A proline, in a loop that runs from a β-strand toward a helix, is the landmark of this site on a family 2 glycosyl transferase from an unclassified Prevotella. The sequence shown may be a single domain of that protein, and the binder was a 68-residue minibinder. All structures were computed, and each effect on binding reflects how a predictive model rated the interface, not a measurement.

Target sequence: MLSDTIKLSVIISVHDQAEALEQNLPLFLSSQGEVNYEVIVVDDSSSDETPDVLKRFKIEYPRLYTTFLPHSEFPSPSRRRLALTIGAKAAHSEWIAIVDINRPPVNESWADFLYNNINKQSEVVSVYRNKKNSIQSWDSLEEASPFICKAERRSGHGHQGNLLTYQRGAYDSIVVRKDRIYDALRLFDKEISSSQLCGLSIKIFLTNIFN

Starting binder: GEIRQFLDNVKLFMKGNIEREDFKEILRILLELLARAARNGDDDDDDGVSYDELKRFIEDFVRAYKKQ

Computed backbone of the complex, before any changes:
């Protein structure tokens, strides 16, 4: 192994995303900086060239590990969560970063940013995209809500114009302890509206380290 | 191969607390794999996982969940 201690395990779940892997996986594999990290890609039973792409990258990048979630005839909303949990179980670090292959890093030291913002007082760190060159952070979803929610237009009968609802946008990344991943996903995938319901201490960043 | 790797991953779940939704989804996948093995006379020379091995694995998995 090239390093003694892996400080962060980055998990990516993919399904039929060979092109995104070709374009973006090298960016996740090449963070500049001092943090030793691994990347775990979970192939959620892809039928495109994803397995072939991953085999090639594994030869070139020792920090890449890949694993597999078998096909199921019946779709389930929980497959992504299961894939991410499989990745977390395989991780060599107690700290997990969940990222999206379609949102590659633009910051050269993105892994260091994620790791250095872990502390004992925050069990989950989430990162939302900020297109502006600024950084903001909050210690609660309630405080962050005006900045990370987006308006969603809905057409309704009997009403003129658009009804606006506010929903949290997609996060770029979540960093969490391995044993809290289930609660973090429930919270940030919008199944639970308050961190108090799952007992998580959180920190939320709005920043431009992912595109 | 890939099925053997998946079973190894499931063993990691069995070493700790298995969330109910993970149990349900994993069990569904395992039962579908078992059904395929039963229908096709699954060729286990590439994967090394026979119908009987898979059936036994599923029994162990269910037992682990109930024991926690």
């Amino acid at each position: 192994m090239l390093s003694d201690t892996i400080k962060l395990s980055v998990i990516i779940s993919v399904h039929d995303q060979a092109e995104a892997l070709e374009q973006n996986l090298p960016l996740f594999l090449s963070s500049q900086g001092e943090v030793n990290y691994e990347v775990i890609v979970v192939d959620d039973s892809s039928s495109d060239e994803t397995p072939d792409v991953l085999k090639r990258f594994k030869i070139e990048y020792p920090r890449l590990y890949t694993t597999f979630l078998p096909h199921s005839e019946f779709p389930s909303p929980s497959r992504r969560r299961l894939a991410l949990t499989i990745g977390a179980k395989a991780a060599h670090s107690e700290w997990i970063a969940i990222v999206d292959i379609n949102r590659p890093p633009v910051n050269e030291s993105w892994a260091d940013f994620l790791y250095n913002n872990i502390n004992k007082q925050s069990e989950v760190v989430s990162v939302y995209r900020n297109k502006k060159n600024s950084i903001q952070s909050w210690d609660s979803l309630e405080e962050a809500s005006p900045f990370i929610c987006k308006a969603e237009r809905r057409s309704g009968h009997g009403h003129q114009g658009n009804l606006l609802t506010y929903q949290r946008g997609a996060y770029d990344s979540i960093v969490v302890r391995k044993d809290r991943i289930y609660d973090a996903l429930r919270l940030f995938d919008k199944e639970i509206s308050s961190s108090q319901l799952c007992g998580l201490s959180i920190k939320i960043f709005l920043t431009n380290i992912f595109n | 191969g890939e099925i053997r790797q998946f079973l190894d991953n499931v063993k990691l779940f069995m070493k700790g607390n298995i969330e109910r939704e993970d149990f349900k989804e994993i069990l569904r996948i395992l039962l579908e794999l078992l059904a395929r093995a039963a229908r096709n006379g699954d060729d286990d020379d590439d994967d090394g996982v026979s119908y009987d091995e898979l059936k036994r694995f599923i029994e162990d998995f269910v037992r682990a969940y109930k024991k926690q």

At the start, the binder's first helix lay along the target strand containing Thr67 and Phe68, with binder Phe6 against target Leu69, Pro70 and Ile86. Binder Phe13 rested on the target helix bearing Leu82, Thr85, Ile86 and Lys89. Glu19, in the binder's connecting loop, touched target Tyr182, and the second helix ran from target Leu82 to the loop that follows Pro70. All edits below refer to the binder, and each design was built on, and compared with, the best design so far.

The first design, Glu2→Trp/Glu25→Leu/Ile26→Lys, scored far below the starting binder. It could not be placed reliably on the target, so only the former contacts are informative. In the binder, Glu2 had rested on target Phe68, Glu25 had hydrogen-bonded to target Ser76 and Ser78 and paired with Arg79, and Ile26 had leaned on target Leu82. A charged lysine against that leucine is a plausible liability, but the three edits could not be separated.

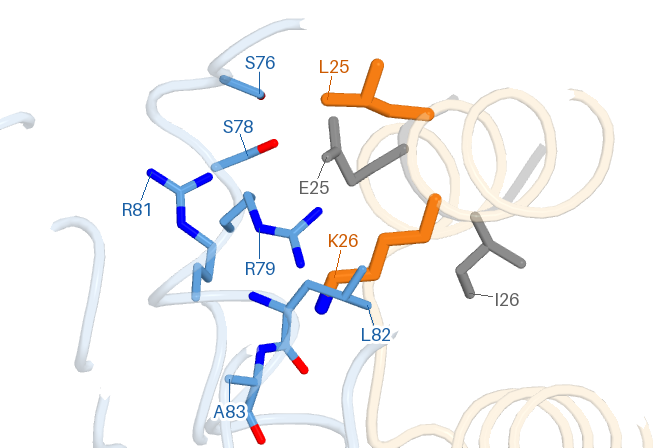
Glu25→Leu and Ile26→Lys are overlaid on the earlier pose near target Ser76, Ser78, Arg79 and Leu82, with old side chains in gray, new ones in orange and target residues in blue. In every panel, a dashed line is a polar contact in that particular model; the text counts only contacts that most of the models share.

Glu19→Trp/Arg36→Tyr was disfavored by the calculation. The tryptophan lay against target Tyr182 as the glutamate had, so the larger ring found no new partner. In the binder's second helix, Arg36 had hydrogen-bonded to the backbone of target His71, whereas tyrosine made no lasting contact. Binder Phe6 also lost touch with target Leu69, and either loss may have contributed.

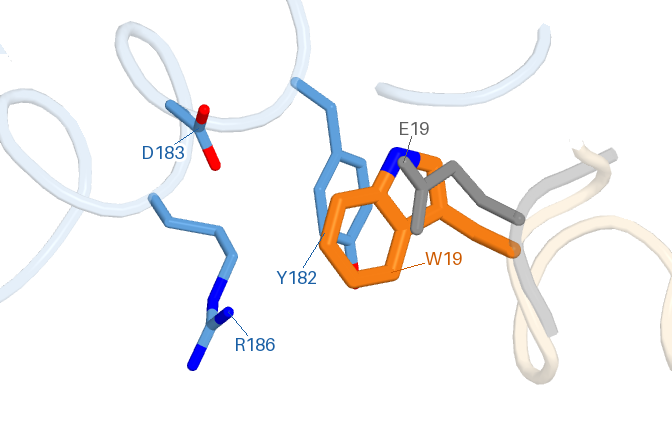
Glu19→Trp is shown with target Tyr182, Asp183 and Arg186.

With Leu12→Tyr/Arg28→Thr/Glu32→Ser, the binder came out behind in the prediction. Leu12, in the first helix, had packed against target Lys89, which the tyrosine only grazed. In the second helix, Thr28 and Ser32 both reached target Phe74, and Ser32 kept the hydrogen bond to the backbone of target Glu73 but lost the one to Ser72. A new salt bridge between binder Arg39 and target Glu73 apparently did not compensate.

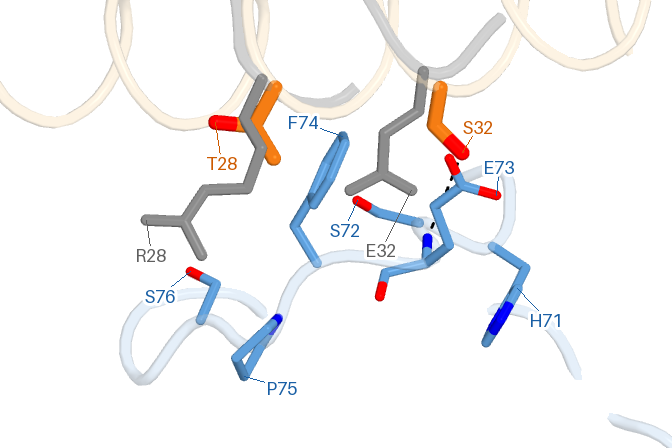
Glu32→Ser and Arg28→Thr are shown along the target loop from His71 to Ser76.

Glu2→Arg/Ile3→Phe/Glu32→Gln scored about level with the starting binder, which was retained. Arg2 still rested on target Phe68, and Phe3 added that ring to its contact with target Pro70. Gln32 removed a negative charge from beside target Glu73 and hydrogen-bonded to the backbone of target His71 and Glu73. These apparent gains may have been offset by losses, since binder Phe6 left target Leu69 and the target's Ser72 and Ser76 lost their hydrogen bonds to binder positions 32 and 25.

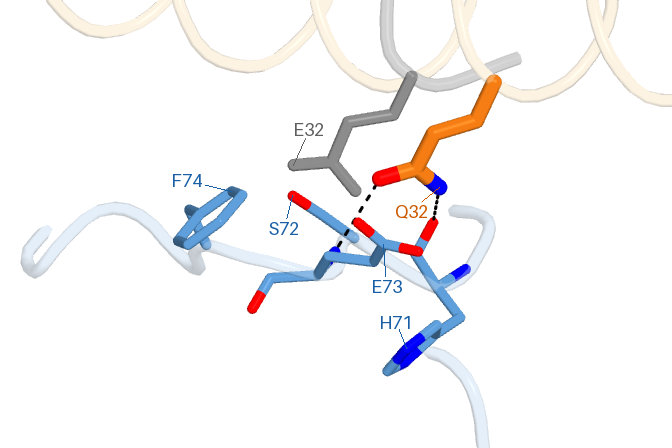
Glu32→Gln is shown with target His71, Ser72, Glu73 and Phe74.

Phe6→Leu/Arg28→Leu/Glu32→Leu was much less likely to bind, by the model, and yielded no dependable pose. Binder Phe6 had spanned target Leu69, Pro70 and Ile86, a nonpolar patch that a smaller side chain might fill poorly. Binder Arg28 had only brushed the target loop, but Glu32 had formed hydrogen bonds there that a leucine side chain cannot make. Either position 6 or position 32 could thus account for the result.

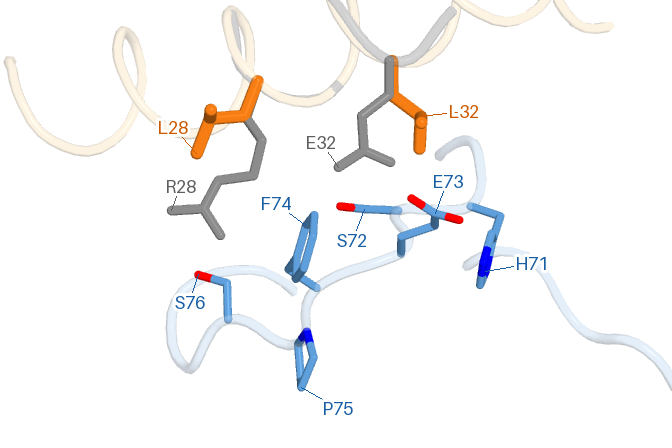
Glu32→Leu and Arg28→Leu are overlaid on the earlier pose beside target residues His71 to Ser76.

The design carrying Glu2→Ile/Glu19→Lys/Glu21→Ala was far inferior by the score. The contacts did not explain this: Ile2 still met target Phe68, Lys19 still met target Tyr182, and Ala21 was as marginal to the interface as the glutamate had been. One possibility is electrostatic, because two acidic groups were removed and a positive charge added in the neighborhood of target Arg81.

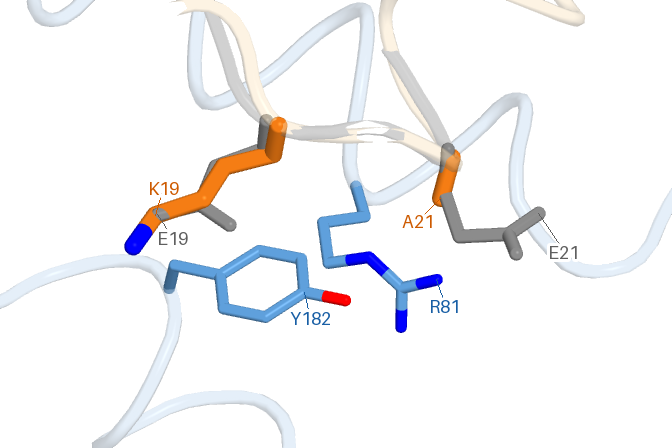
Glu19→Lys and Glu21→Ala are shown with target Arg81 and Tyr182.

Glu2→Arg/Asn9→Ser scored above the starting binder and became the best design so far. Arg2 kept the contact with target Phe68. Ser9, in the middle of the first helix, preserved the asparagine's hydrogen bond to target Thr67 but no longer touched Ile86. Binder Leu12 gained target Ala90, while binder Gln5 lost its hydrogen bond to target Thr67. The smaller serine may have let the helix settle differently, although neither edit was tested alone.

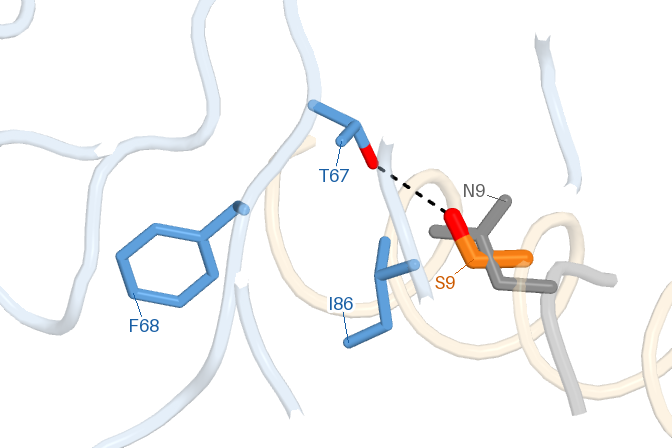
Asn9→Ser is shown with target Thr67, Phe68 and Ile86.

Ile3→Val/Glu19→Leu left the prediction essentially unchanged and was not carried forward. The shorter valine no longer reached target Pro70, and Leu19 gave up target Tyr182 and merely skimmed Arg81. Binder Arg2 meanwhile formed a salt bridge with target Asp43. Either the lost contacts mattered little or this new pairing balanced them.

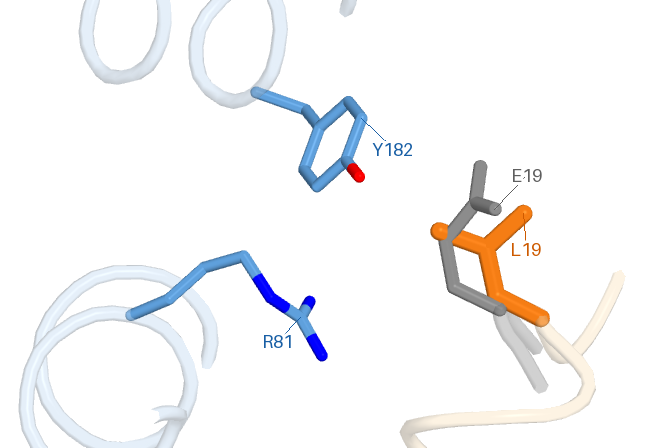
Glu19→Leu is shown with target Arg81 and Tyr182.

The calculation disfavored Glu21→Asp/Ile29→Ser. Both second-helix residues gained polar partners: Asp21 formed a salt bridge with target Arg81, and Ser29 hydrogen-bonded to target Arg79 while still touching Pro70. However, binder Ile3 lost target Pro70, Leu12 lost target Ala90, and Glu32 lost its hydrogen bond to target Ser72 and sat close to the like-charged Glu73. Serine offers much less nonpolar surface than isoleucine, which may have loosened the fit around the proline by more than the new bonds could repay.

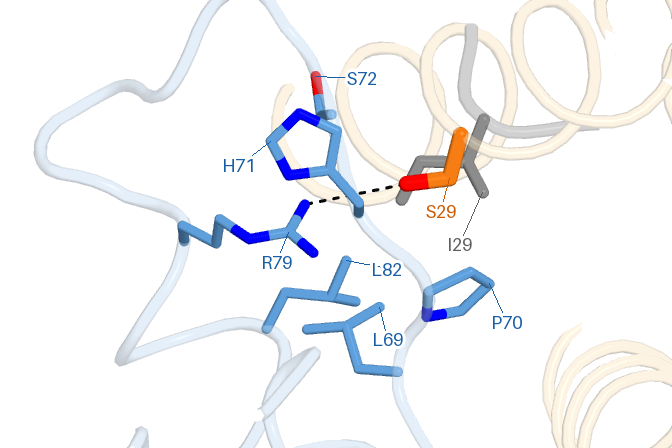
Ile29→Ser is shown with target Leu69, Pro70, Arg79 and Leu82.

Gln5→His/Ser9→Thr/Leu12→Asp, all in the first helix, came out behind the best design so far. His5 hydrogen-bonded to target Thr67 in place of the glutamine's bond to the Thr66 backbone. Thr9 touched target Ile86 but lost the serine's bond to Thr67. Asp12 gave up the leucine's packing on target Lys89 and Ala90 and formed no salt bridge with the lysine. As with the earlier tyrosine, this suggested that position 12 is better suited to an aliphatic side chain lying along the lysine's hydrocarbon stem.

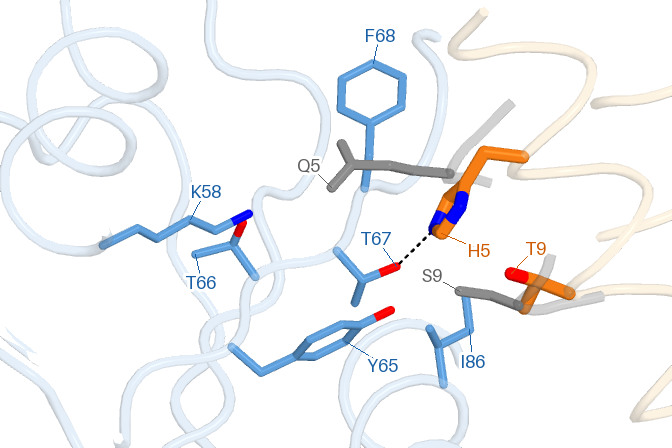
Gln5→His and Ser9→Thr are shown with target Tyr65, Thr66, Thr67, Phe68 and Ile86.

Phe6→Trp/Phe13→Asp/Asp22→Tyr scored far below the best design so far. Trp6 lay on target Phe68 and Pro70, without the phenylalanine's contacts with Leu69 and Ile86. Asp13 retained only target Lys89, leaving Leu82, Thr85 and Ile86, while Tyr22 kept target Leu82 and added Lys89. Binder Gln5 and Ser9 lost their hydrogen bonds to the target strand, and new salt bridges to target Asp43 and Lys89 did not restore the score. Disruption of the nonpolar center of the interface is the likeliest explanation.

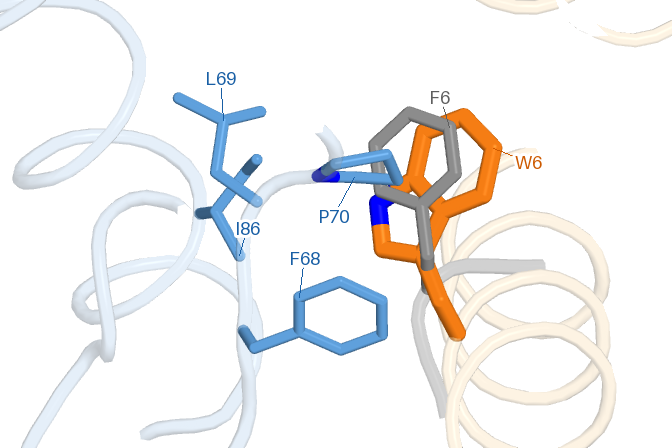
Phe6→Trp is shown with target Phe68, Leu69, Pro70 and Ile86.

Glu25→Ala/Leu33→Asp was less likely to bind, according to the model. Binder Glu25 had hydrogen-bonded to target Ser78 and packed against Arg79 and Leu82, whereas alanine scarcely reached the leucine. Binder Leu33 had covered target Pro70, with which the aspartate made only glancing contact. Both edits stripped packing from the second helix, and one also put a charge near the nonpolar proline ring.

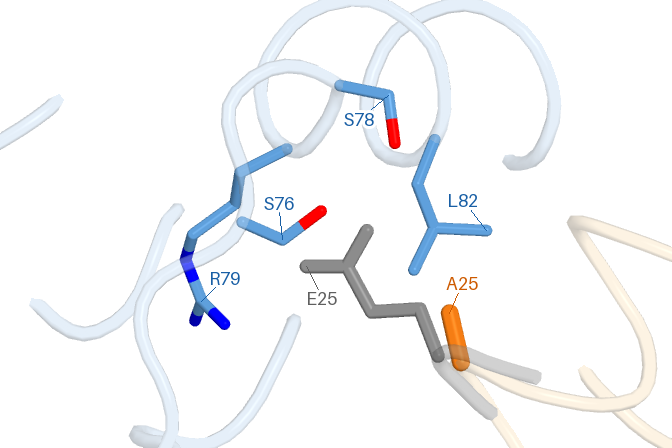
Glu25→Ala is shown with target Ser76, Ser78, Arg79 and Leu82.

Glu19→Asp/Glu25→Leu/Gly41→Pro was superior by the score and became the best design so far. Asp19 stayed on target Tyr182 and added a salt bridge with Arg81. Leu25 gave up the hydrogen bond to target Ser78 but packed against Ser76, Ser78, Arg79 and Leu82, suggesting that this hollow can be served by shape without a charge. Pro41, in a binder loop, made no persistent target contact, like the glycine before it. Credit could not be divided, but Leu25 was evidently tolerable here, which shifted suspicion in the first design toward Trp2 or Lys26.

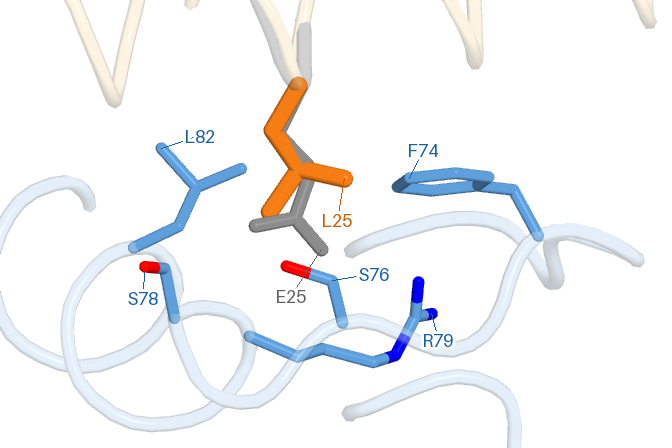
Glu25→Leu is shown with target Phe74, Ser76, Ser78, Arg79 and Leu82.

Asp19→Ser/Arg28→Lys fell behind in the prediction. Lys28 rested on target Phe74 as the arginine had. Ser19 lost both the salt bridge with target Arg81 and the contact with Tyr182, and nearby binder Asp22 lost its hydrogen bond to that tyrosine and its contact with target Leu82. The cost therefore probably arose around the binder's connecting loop.

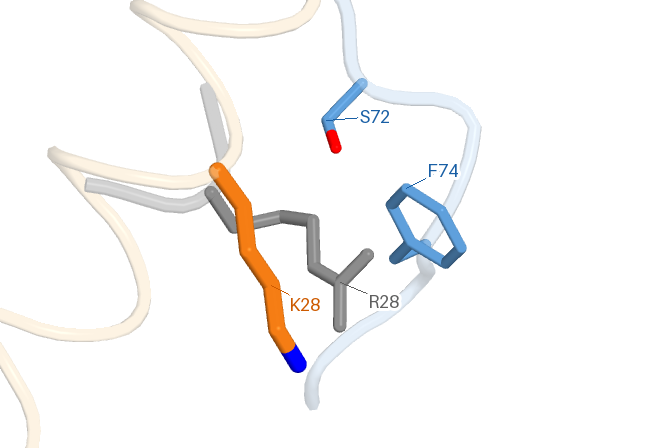
Arg28→Lys is shown with target Ser72 and Phe74.

Glu21→Trp/Glu32→His was inferior by the score. Trp21, like the glutamate, hardly engaged target Arg81. His32 lost the hydrogen bonds to target Ser72 and the Glu73 backbone, leaving only a faint contact with target His71, and binder Leu25 came away from target Arg79. The ring at position 32 appeared unable to replace a flexible polar side chain against this loop.

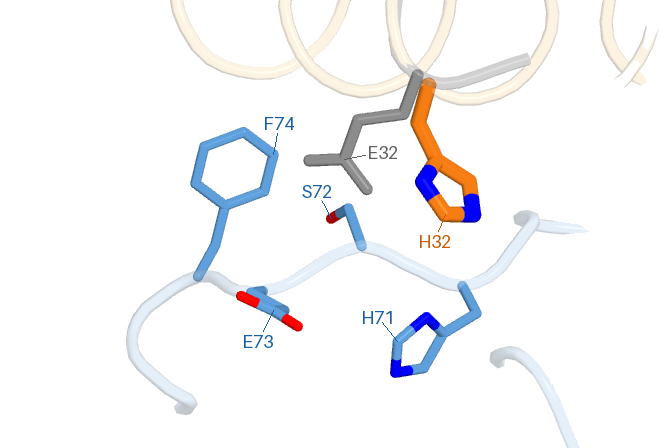
Glu32→His is shown with target His71, Ser72, Glu73 and Phe74.

The best design overall carried Glu2→Arg/Asn9→Ser/Glu19→Asp/Glu25→Leu/Gly41→Pro. It scored above the starting binder, and its interface was predicted with confidence.

Final binder: GRIRQFLDSVKLFMKGNIDREDFKLILRILLELLARAARNPDDDDDDGVSYDELKRFIEDFVRAYKKQ

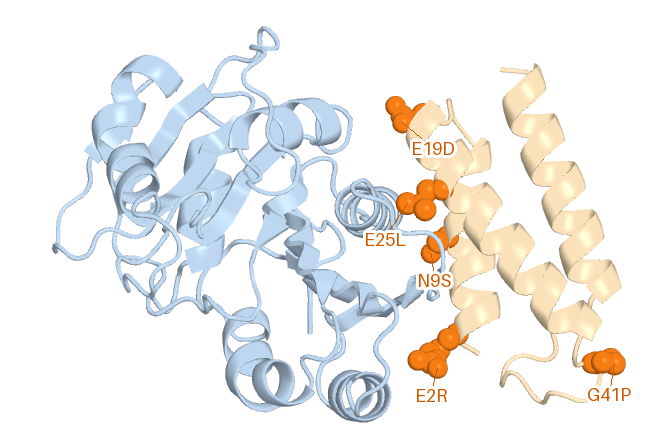
The final complex is shown with the target in pale blue, the binder in pale orange and the side chains that differ from the start as orange spheres.

Taken together, and allowing that edits were always tested in groups, the predictions favored a nonpolar center with a few well-placed polar groups around it. That center comprised binder Phe6 on target Leu69, Pro70 and Ile86, and binder Phe13 on target Leu82, Thr85, Ile86 and Lys89. Aliphatic binder side chains surrounded them: Leu12 on target Lys89 and Ala90, Leu25 between target Ser76 and Leu82, Ile26 on target Leu82, and Ile29 and Leu33 on target Pro70.

At the rim, the predictions favored a small hydrogen-bonding serine at binder position 9 facing target Thr67, aspartates at positions 19 and 22 near target Arg81 and Tyr182, and a flexible polar residue at position 32 for target Ser72 and the Glu73 backbone. They went against designs that resized Phe6, put charged or small polar residues at positions 12, 13, 26, 29 or 33, or placed a lysine near target Arg81. Large aromatic rings at the edge brought no predicted advantage, and added salt bridges did not rescue designs that gave up central packing.